# Designing a minibinder for a SUKH-3 domain protein

The target is a SUKH-3 domain containing protein from Mucilaginibacter.

Target sequence: MFRFSDKTYKVLVDAGWHPQRNYDIGSFKECILNNGYRMSPIIEQFLMSYGGLKIEYNRKNGTKNSFHFDARTAIERVDDLWAQTTYYERLKVGLCVVGQADTDHLTLMMDETGKFYGGFDDFLCFIAESGEEAIEAMCSDREFEEIT

Starting binder sequence: FHGLTPEEVVEVAIELLKKVGDKYGQPAIDMLDEVIRILIDTKINLKPKNKERLKEIKMEIYRALLKIFREMPQIADEVAEILKEVIKAIKEEL

Modelled complex:
Amino acid sequence: MFRFSDKTYKVLVDAGWHPQRNYDIGSFKECILNNGYRMSPIIEQFLMSYGGLKIEYNRKNGTKNSFHFDARTAIERVDDLWAQTTYYERLKVGLCVVGQADTDHLTLMMDETGKFYGGFDDFLCFIAESGEEAIEAMCSDREFEEIT
Amino acid sequence: FHGLTPEEVVEVAIELLKKVGDKYGQPAIDMLDEVIRILIDTKINLKPKNKERLKEIKMEIYRALLKIFREMPQIADEVAEILKEVIKAIKEEL
């Protein structure tokens, strides 16, 4: 069972999260599938717990930042087929758009195994091995691994 | 940006970034001075063209954008729009 730091737990709860959260993701699922993404059970479970949340947190330097998992809004804000094609040759796996970070400037994406990435244009970074680890990394203001 | 050479795109971008800095004050000026140095290096490497250095510069611009997205979101939209054109110009030279 994954355990969030106290800081991360607090900002999640402040955003409306609780450990038994079971969000109705019907509109996200429809949007994801209609836009040609694949929705693995891991992505589905992540969105049932965290979908629709907007998480605000303080960076180490005291400034505020945010990320969210409104997958429909995130998908509407990117060009058709961008996530599915831009990174495929580098990763050899498909990515599903699930949210945005850095005040809506970094697109958040998951692969079918739950690995978490951020990107814009042709920039790509690896954030974490799972959605929970990604939330912790973002709230803890960690540096992400560039993927060239 | 229509009809501009890559060198002209970079020159216009530098001037626009200076205006963004002036609009938002000293913290923005300080952040954008780093970006402007990267763009000056871009100009140097367009003629004679140094493709290896231009590839590195593209990544430096992305890192600068990510830093702005995270640390100074109030200028992020304007800066991203400007630097998008510089990235496009670099890609055409690669």

All structures and binding effects here are computed estimates that only experiments could confirm.

## Phe69Asn and Arg70Gln

Is the Phe69Asn, Arg70Gln mutant predicted to bind more strongly than the parent sequence, meaning the best design so far?

Result: No, it is predicted to be far weaker. In the binder's third helix, Phe69 rests on target His105 and Phe120, while Arg70 forms a salt bridge with target Asp102 and a hydrogen bond to the Arg142 backbone. The mutant cannot be placed reliably on the target. Losing both a ring and a charge probably matters, but their effects cannot be separated.

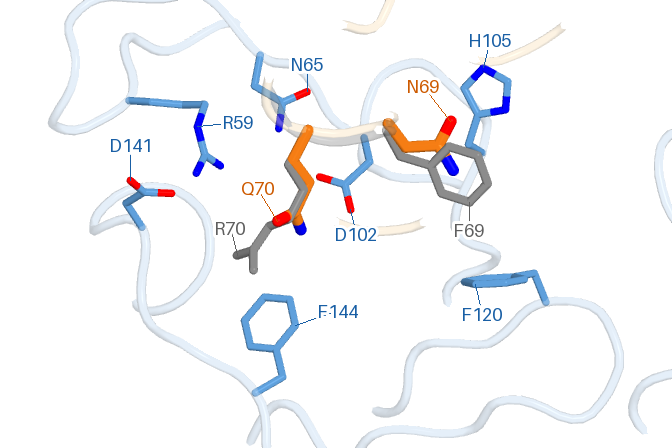
Phe69Asn and Arg70Gln laid onto the parent's pose, with old side chains gray, new ones orange, and target residues including Asp102, His105 and Phe120 blue. Throughout, dashed lines are the polar contacts of just the one model drawn; the text goes by what most predictions agree on, which may be fewer bonds.

## Phe69Tyr

Does the Phe69Tyr mutant lose or gain affinity relative to the parent sequence?

Result: It loses a great deal of predicted affinity. Tyrosine still lies against target His105 and Phe120, with small contact shifts elsewhere. The added hydroxyl may be poorly accommodated, though the contacts do not explain so large a drop.

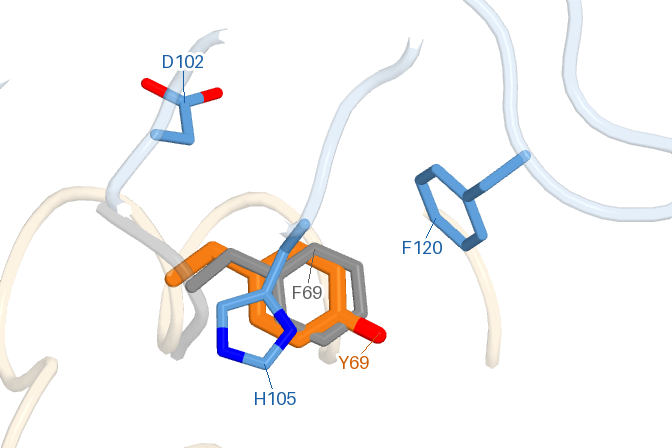
Phe69Tyr with target Asp102, His105 and Phe120.

## Lys58Leu

What happens to affinity when Lys58Leu is introduced into the binder?

Result: Predicted affinity falls. Lys58, in the third helix, forms a salt bridge with Asp122 in a target loop. Leucine only grazes that aspartate, and binder Arg70 also loses its salt bridge. An acidic loop probably gains little from an uncharged, oily neighbor.

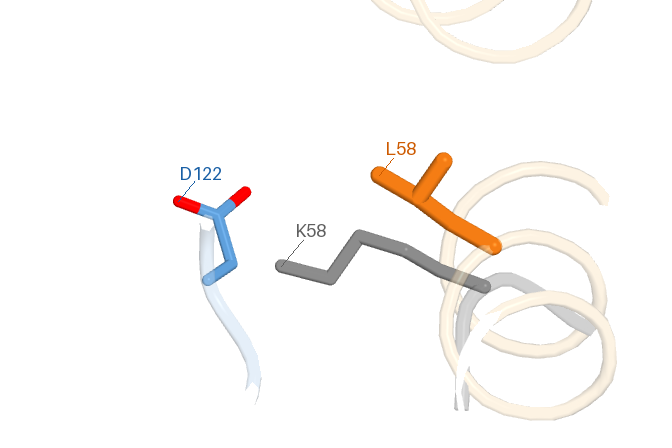
Lys58Leu with target Asp122.

## Lys58Glu

Lys58Glu would impair recognition of the target. True?

Result: True, recognition is predicted to suffer. The salt bridge gives way to a negative charge beside target Asp122, and binder Tyr62 loses its hydrogen bonds to target Asp121 and Asp122. Together with the leucine mutant, this suggests that position 58 needs a positive charge.

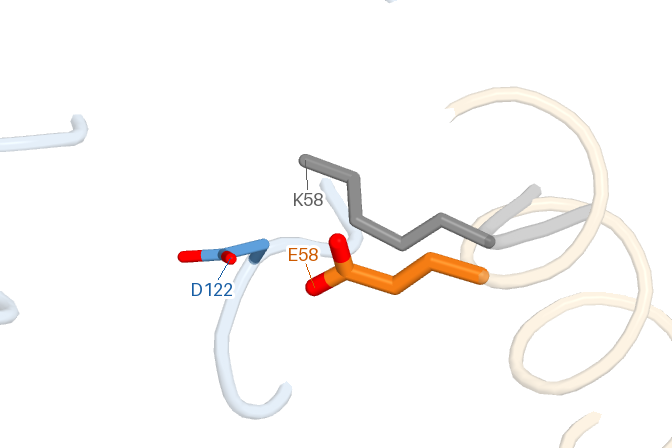
Lys58Glu with target Asp122.

## Leu65Phe

Is the Leu65Phe mutant a stronger binder?

Result: No, it is predicted to be much weaker. Leu65, in the third helix, sits against Phe120 on a target strand, whereas the mutant has no dependable bound arrangement. A broad, rigid ring may be too bulky here.

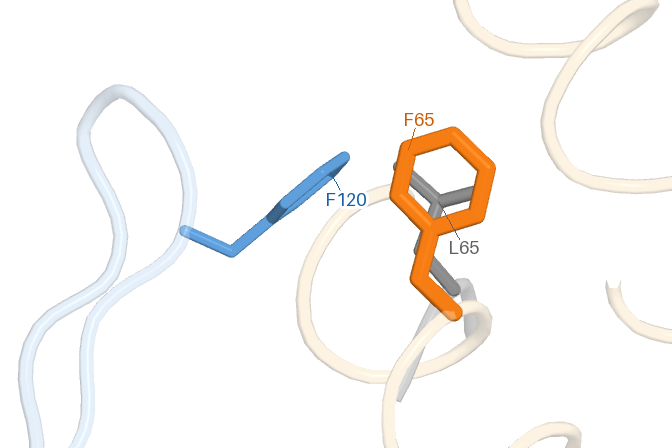
Leu65Phe with target Phe120.

## Phe69Met

Does Phe69Met cost or add affinity compared with the parent sequence?

Result: It costs predicted affinity. Methionine keeps the contacts with target His105 and Phe120, but a flexible chain may cover those rings less well than a flat phenyl group.

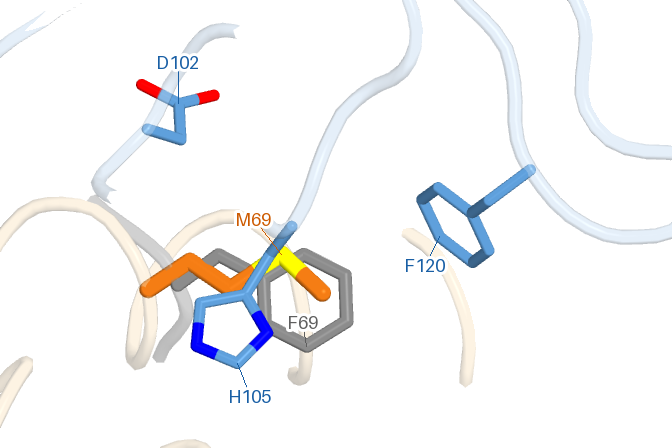
Phe69Met with target Asp102, His105 and Phe120.

## Arg70Lys

How does affinity respond when the binder carries Arg70Lys?

Result: Predicted affinity falls sharply. Lysine preserves the salt bridge with target Asp102 and picks up contact with Arg59, but loses the hydrogen bond to the Arg142 backbone. Charge alone seems insufficient: arginine's branched tip can serve several partners at once.

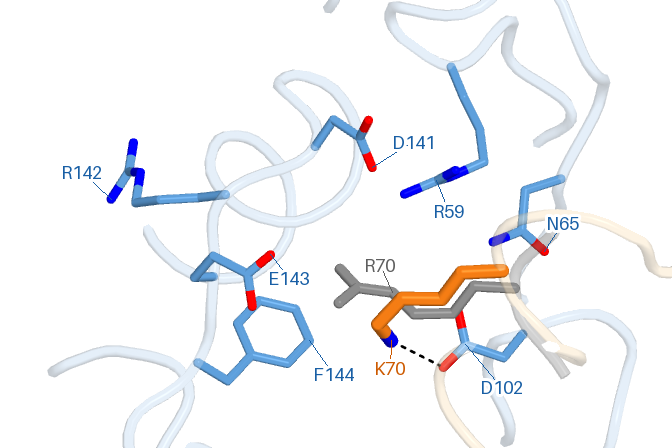
Arg70Lys with target residues including Arg59, Asp102 and Arg142.

## Leu65Met

Leu65Met would impair recognition of the target. True?

Result: Not true; recognition is predicted to improve, and this mutant becomes the parent sequence. Like leucine, methionine lies against target Phe120. Its slim, flexible chain may fit that ring better than either leucine or phenylalanine.

The backbone of binder Phe69 and Arg70 gains hydrogen bonds to target Asn65, and that of Arg70 to Arg59, while the Asp102 salt bridge is lost. The same shifts accompany Lys58Leu, so they cannot by themselves explain the gain.

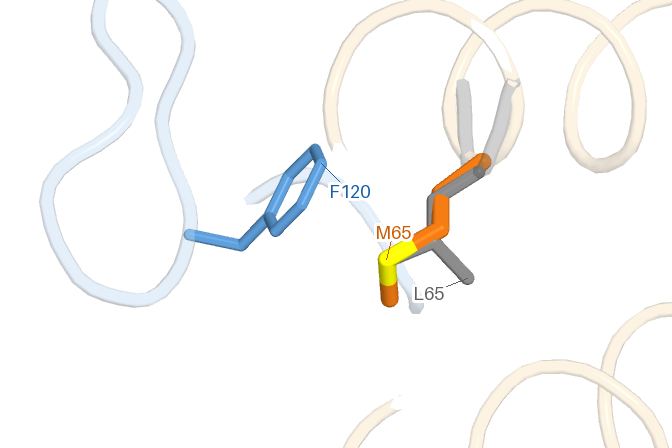
Leu65Met with target Phe120.

## Tyr62Ile and Phe69Leu

Is the mutant combining Tyr62Ile and Phe69Leu a stronger binder?

Result: No, it is predicted to be weaker. Tyr62, in the third helix, spans target Phe120 through Phe123 and hydrogen-bonds to Asp121 and Asp122. Isoleucine retains much of the packing but cannot make those bonds. Leu69 still touches target His105 but no longer Phe120. Either smaller side chain could be responsible.

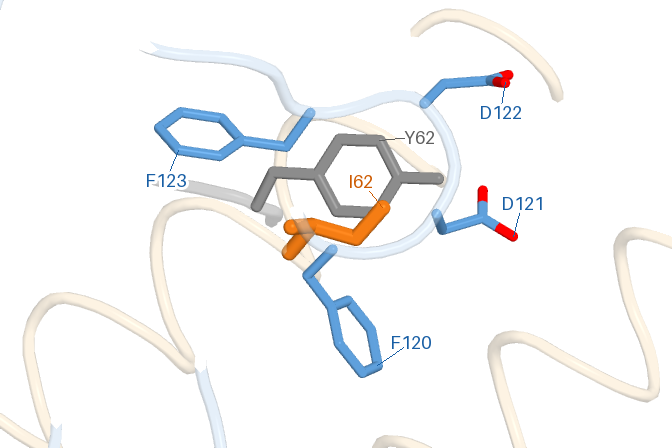
Tyr62Ile with target Phe120, Asp121, Asp122 and Phe123.

## Tyr62Phe and Phe69Tyr

Do Tyr62Phe and Phe69Tyr together lose or gain affinity relative to the parent sequence?

Result: They lose heavily in the prediction, and no reliable complex emerges. The pair removes the hydroxyl that bonds to target Asp121 and Asp122 and adds one near His105 and Phe120. Phe69Tyr alone fares very poorly in the starting binder, so the cost of Tyr62Phe remains unknown.

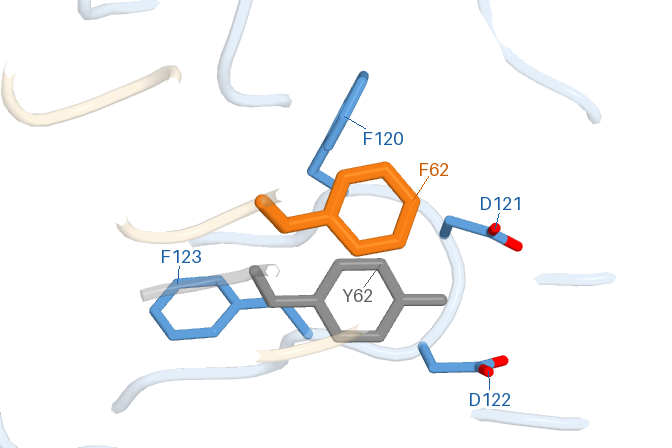
Tyr62Phe with target Phe120, Asp121, Asp122 and Phe123.

## Pro73Glu

What does Pro73Glu do to affinity for the target?

Result: Predicted affinity falls. Pro73, in the binder's fourth helix, only brushes target Lys64, Asn65 and Thr103. Glutamate settles against Thr103, but the backbone bond from binder Phe69 to target Asn65 disappears. Proline's rigidity may help hold the junction between the helices in place.

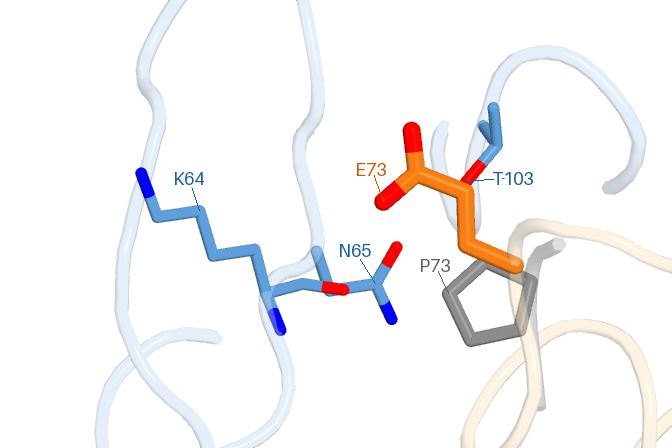
Pro73Glu with target Lys64, Asn65 and Thr103.

## Glu71Lys and Ala76Met

Glu71Lys with Ala76Met would impair recognition of the target. True?

Result: True, predicted recognition is severely impaired, with no trustworthy binding position. Glu71, in the third helix, lightly touches target Arg59, Asn61 and Thr63, while Ala76, in the fourth, skims His105. Lysine might repel Arg59, or methionine might crowd His105; neither edit is tested alone.

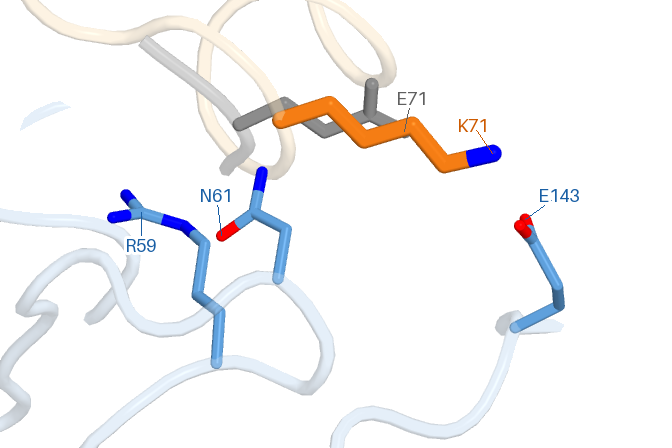
Glu71Lys with target Arg59, Asn61 and Glu143.

## Leu66Phe and Ala76Ser

Does the mutant with Leu66Phe and Ala76Ser bind more strongly?

Result: Yes, it is predicted to be stronger, and it becomes the parent sequence with both edits. Leu66, in the third helix, contacts target Leu106 and Phe123. Phenylalanine keeps these and also reaches Phe120, Cys125 and Phe144, while Ser76, like alanine, hardly meets His105. Binder Arg70 regains its salt bridge with target Asp102, although Tyr62's bond to Asp122 and the backbone bonds to Asn65 are lost. Fuller packing of a hydrophobic patch is a plausible reason, but the two edits are not isolated.

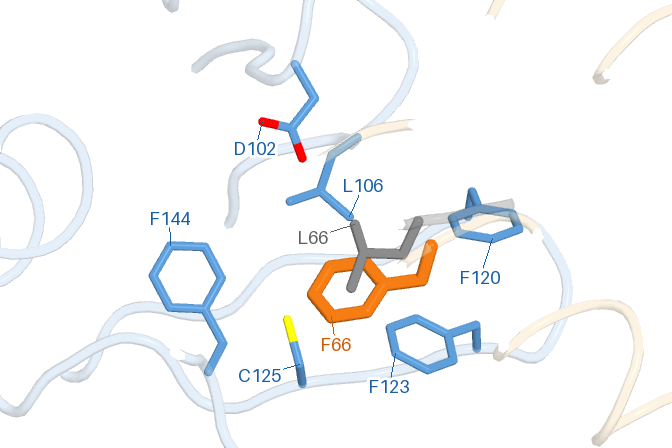
Leu66Phe with target residues including Leu106, Phe120, Phe123, Cys125 and Phe144.

## Thr42Ile and Glu81Phe

Is affinity lost or gained with Thr42Ile and Glu81Phe?

Result: Neither; predicted affinity is about the same, and the parent sequence stays. These positions, in the binder's second and fourth helices, make no lasting target contact before or after the edits, so the added hydrophobic surface presumably has no partner.

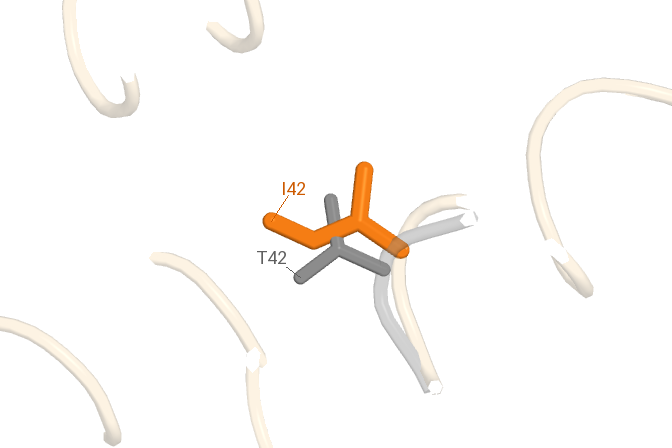
Thr42Ile, with no target residue close enough to be drawn.

## Lys55Glu

What happens to affinity when Lys55Glu is introduced?

Result: Predicted affinity holds steady, and the edit is not kept. Position 55 lies just one helical turn from Lys58, but neither lysine nor glutamate there engages the target consistently, which likely explains why this charge reversal is tolerated.

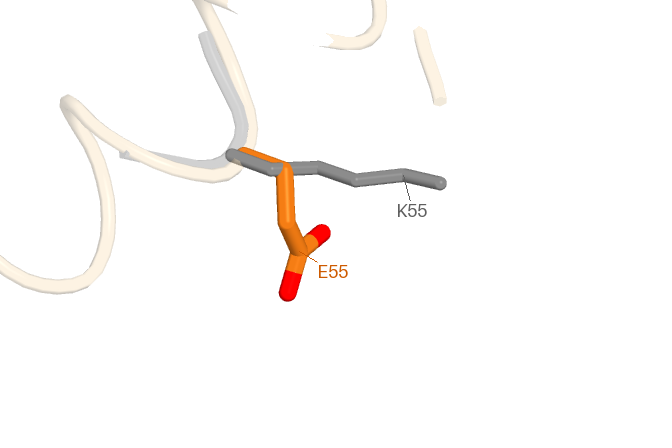
Lys55Glu, with no target residue close enough to be drawn.

## What this target wants from a binder

The best design carries Leu65Met, Leu66Phe and Ala76Ser. It is predicted to bind far better than the starting binder, with a confidently modelled interface.

Final binder sequence: FHGLTPEEVVEVAIELLKKVGDKYGQPAIDMLDEVIRILIDTKINLKPKNKERLKEIKMEIYRAMFKIFREMPQISDEVAEILKEVIKAIKEEL

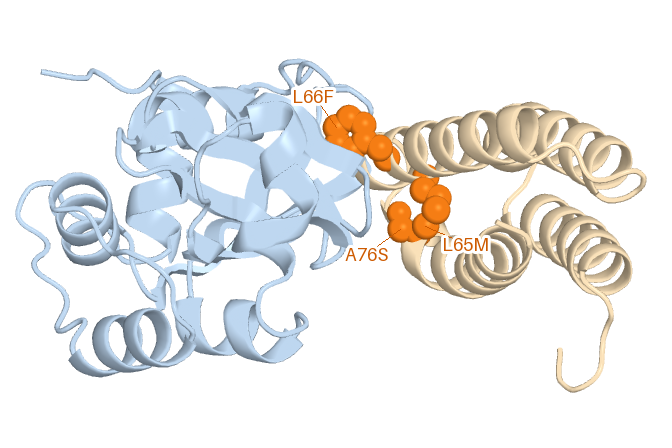
The final complex, with the target pale blue, the binder pale orange and side chains that differ from the start as orange spheres.

The predictions favor a binder whose third helix presents a hydrophobic face around target Phe120. That face has Tyr62 along the Phe120 to Phe123 stretch, flexible Met65 on Phe120, Phe66 reaching Leu106, Phe123, Cys125 and Phe144, and Phe69 against His105. Support for Tyr62 and Phe66 comes from paired edits and is less direct.

Around this core, the predictions favor Lys58 opposite target Asp122, arginine specifically at 70 for Asp102 and the Arg142 backbone, and proline at 73. Binder Arg63 pairs with target Glu146 and binder Asp77 with His105, though neither is varied.

They disfavor leucine or glutamate at 58, phenylalanine at 65, tyrosine or methionine at 69, lysine at 70, glutamate at 73, and Lys71 combined with Met76. The edits tried away from the interface, at 42, 55 and 81, bring no predicted benefit.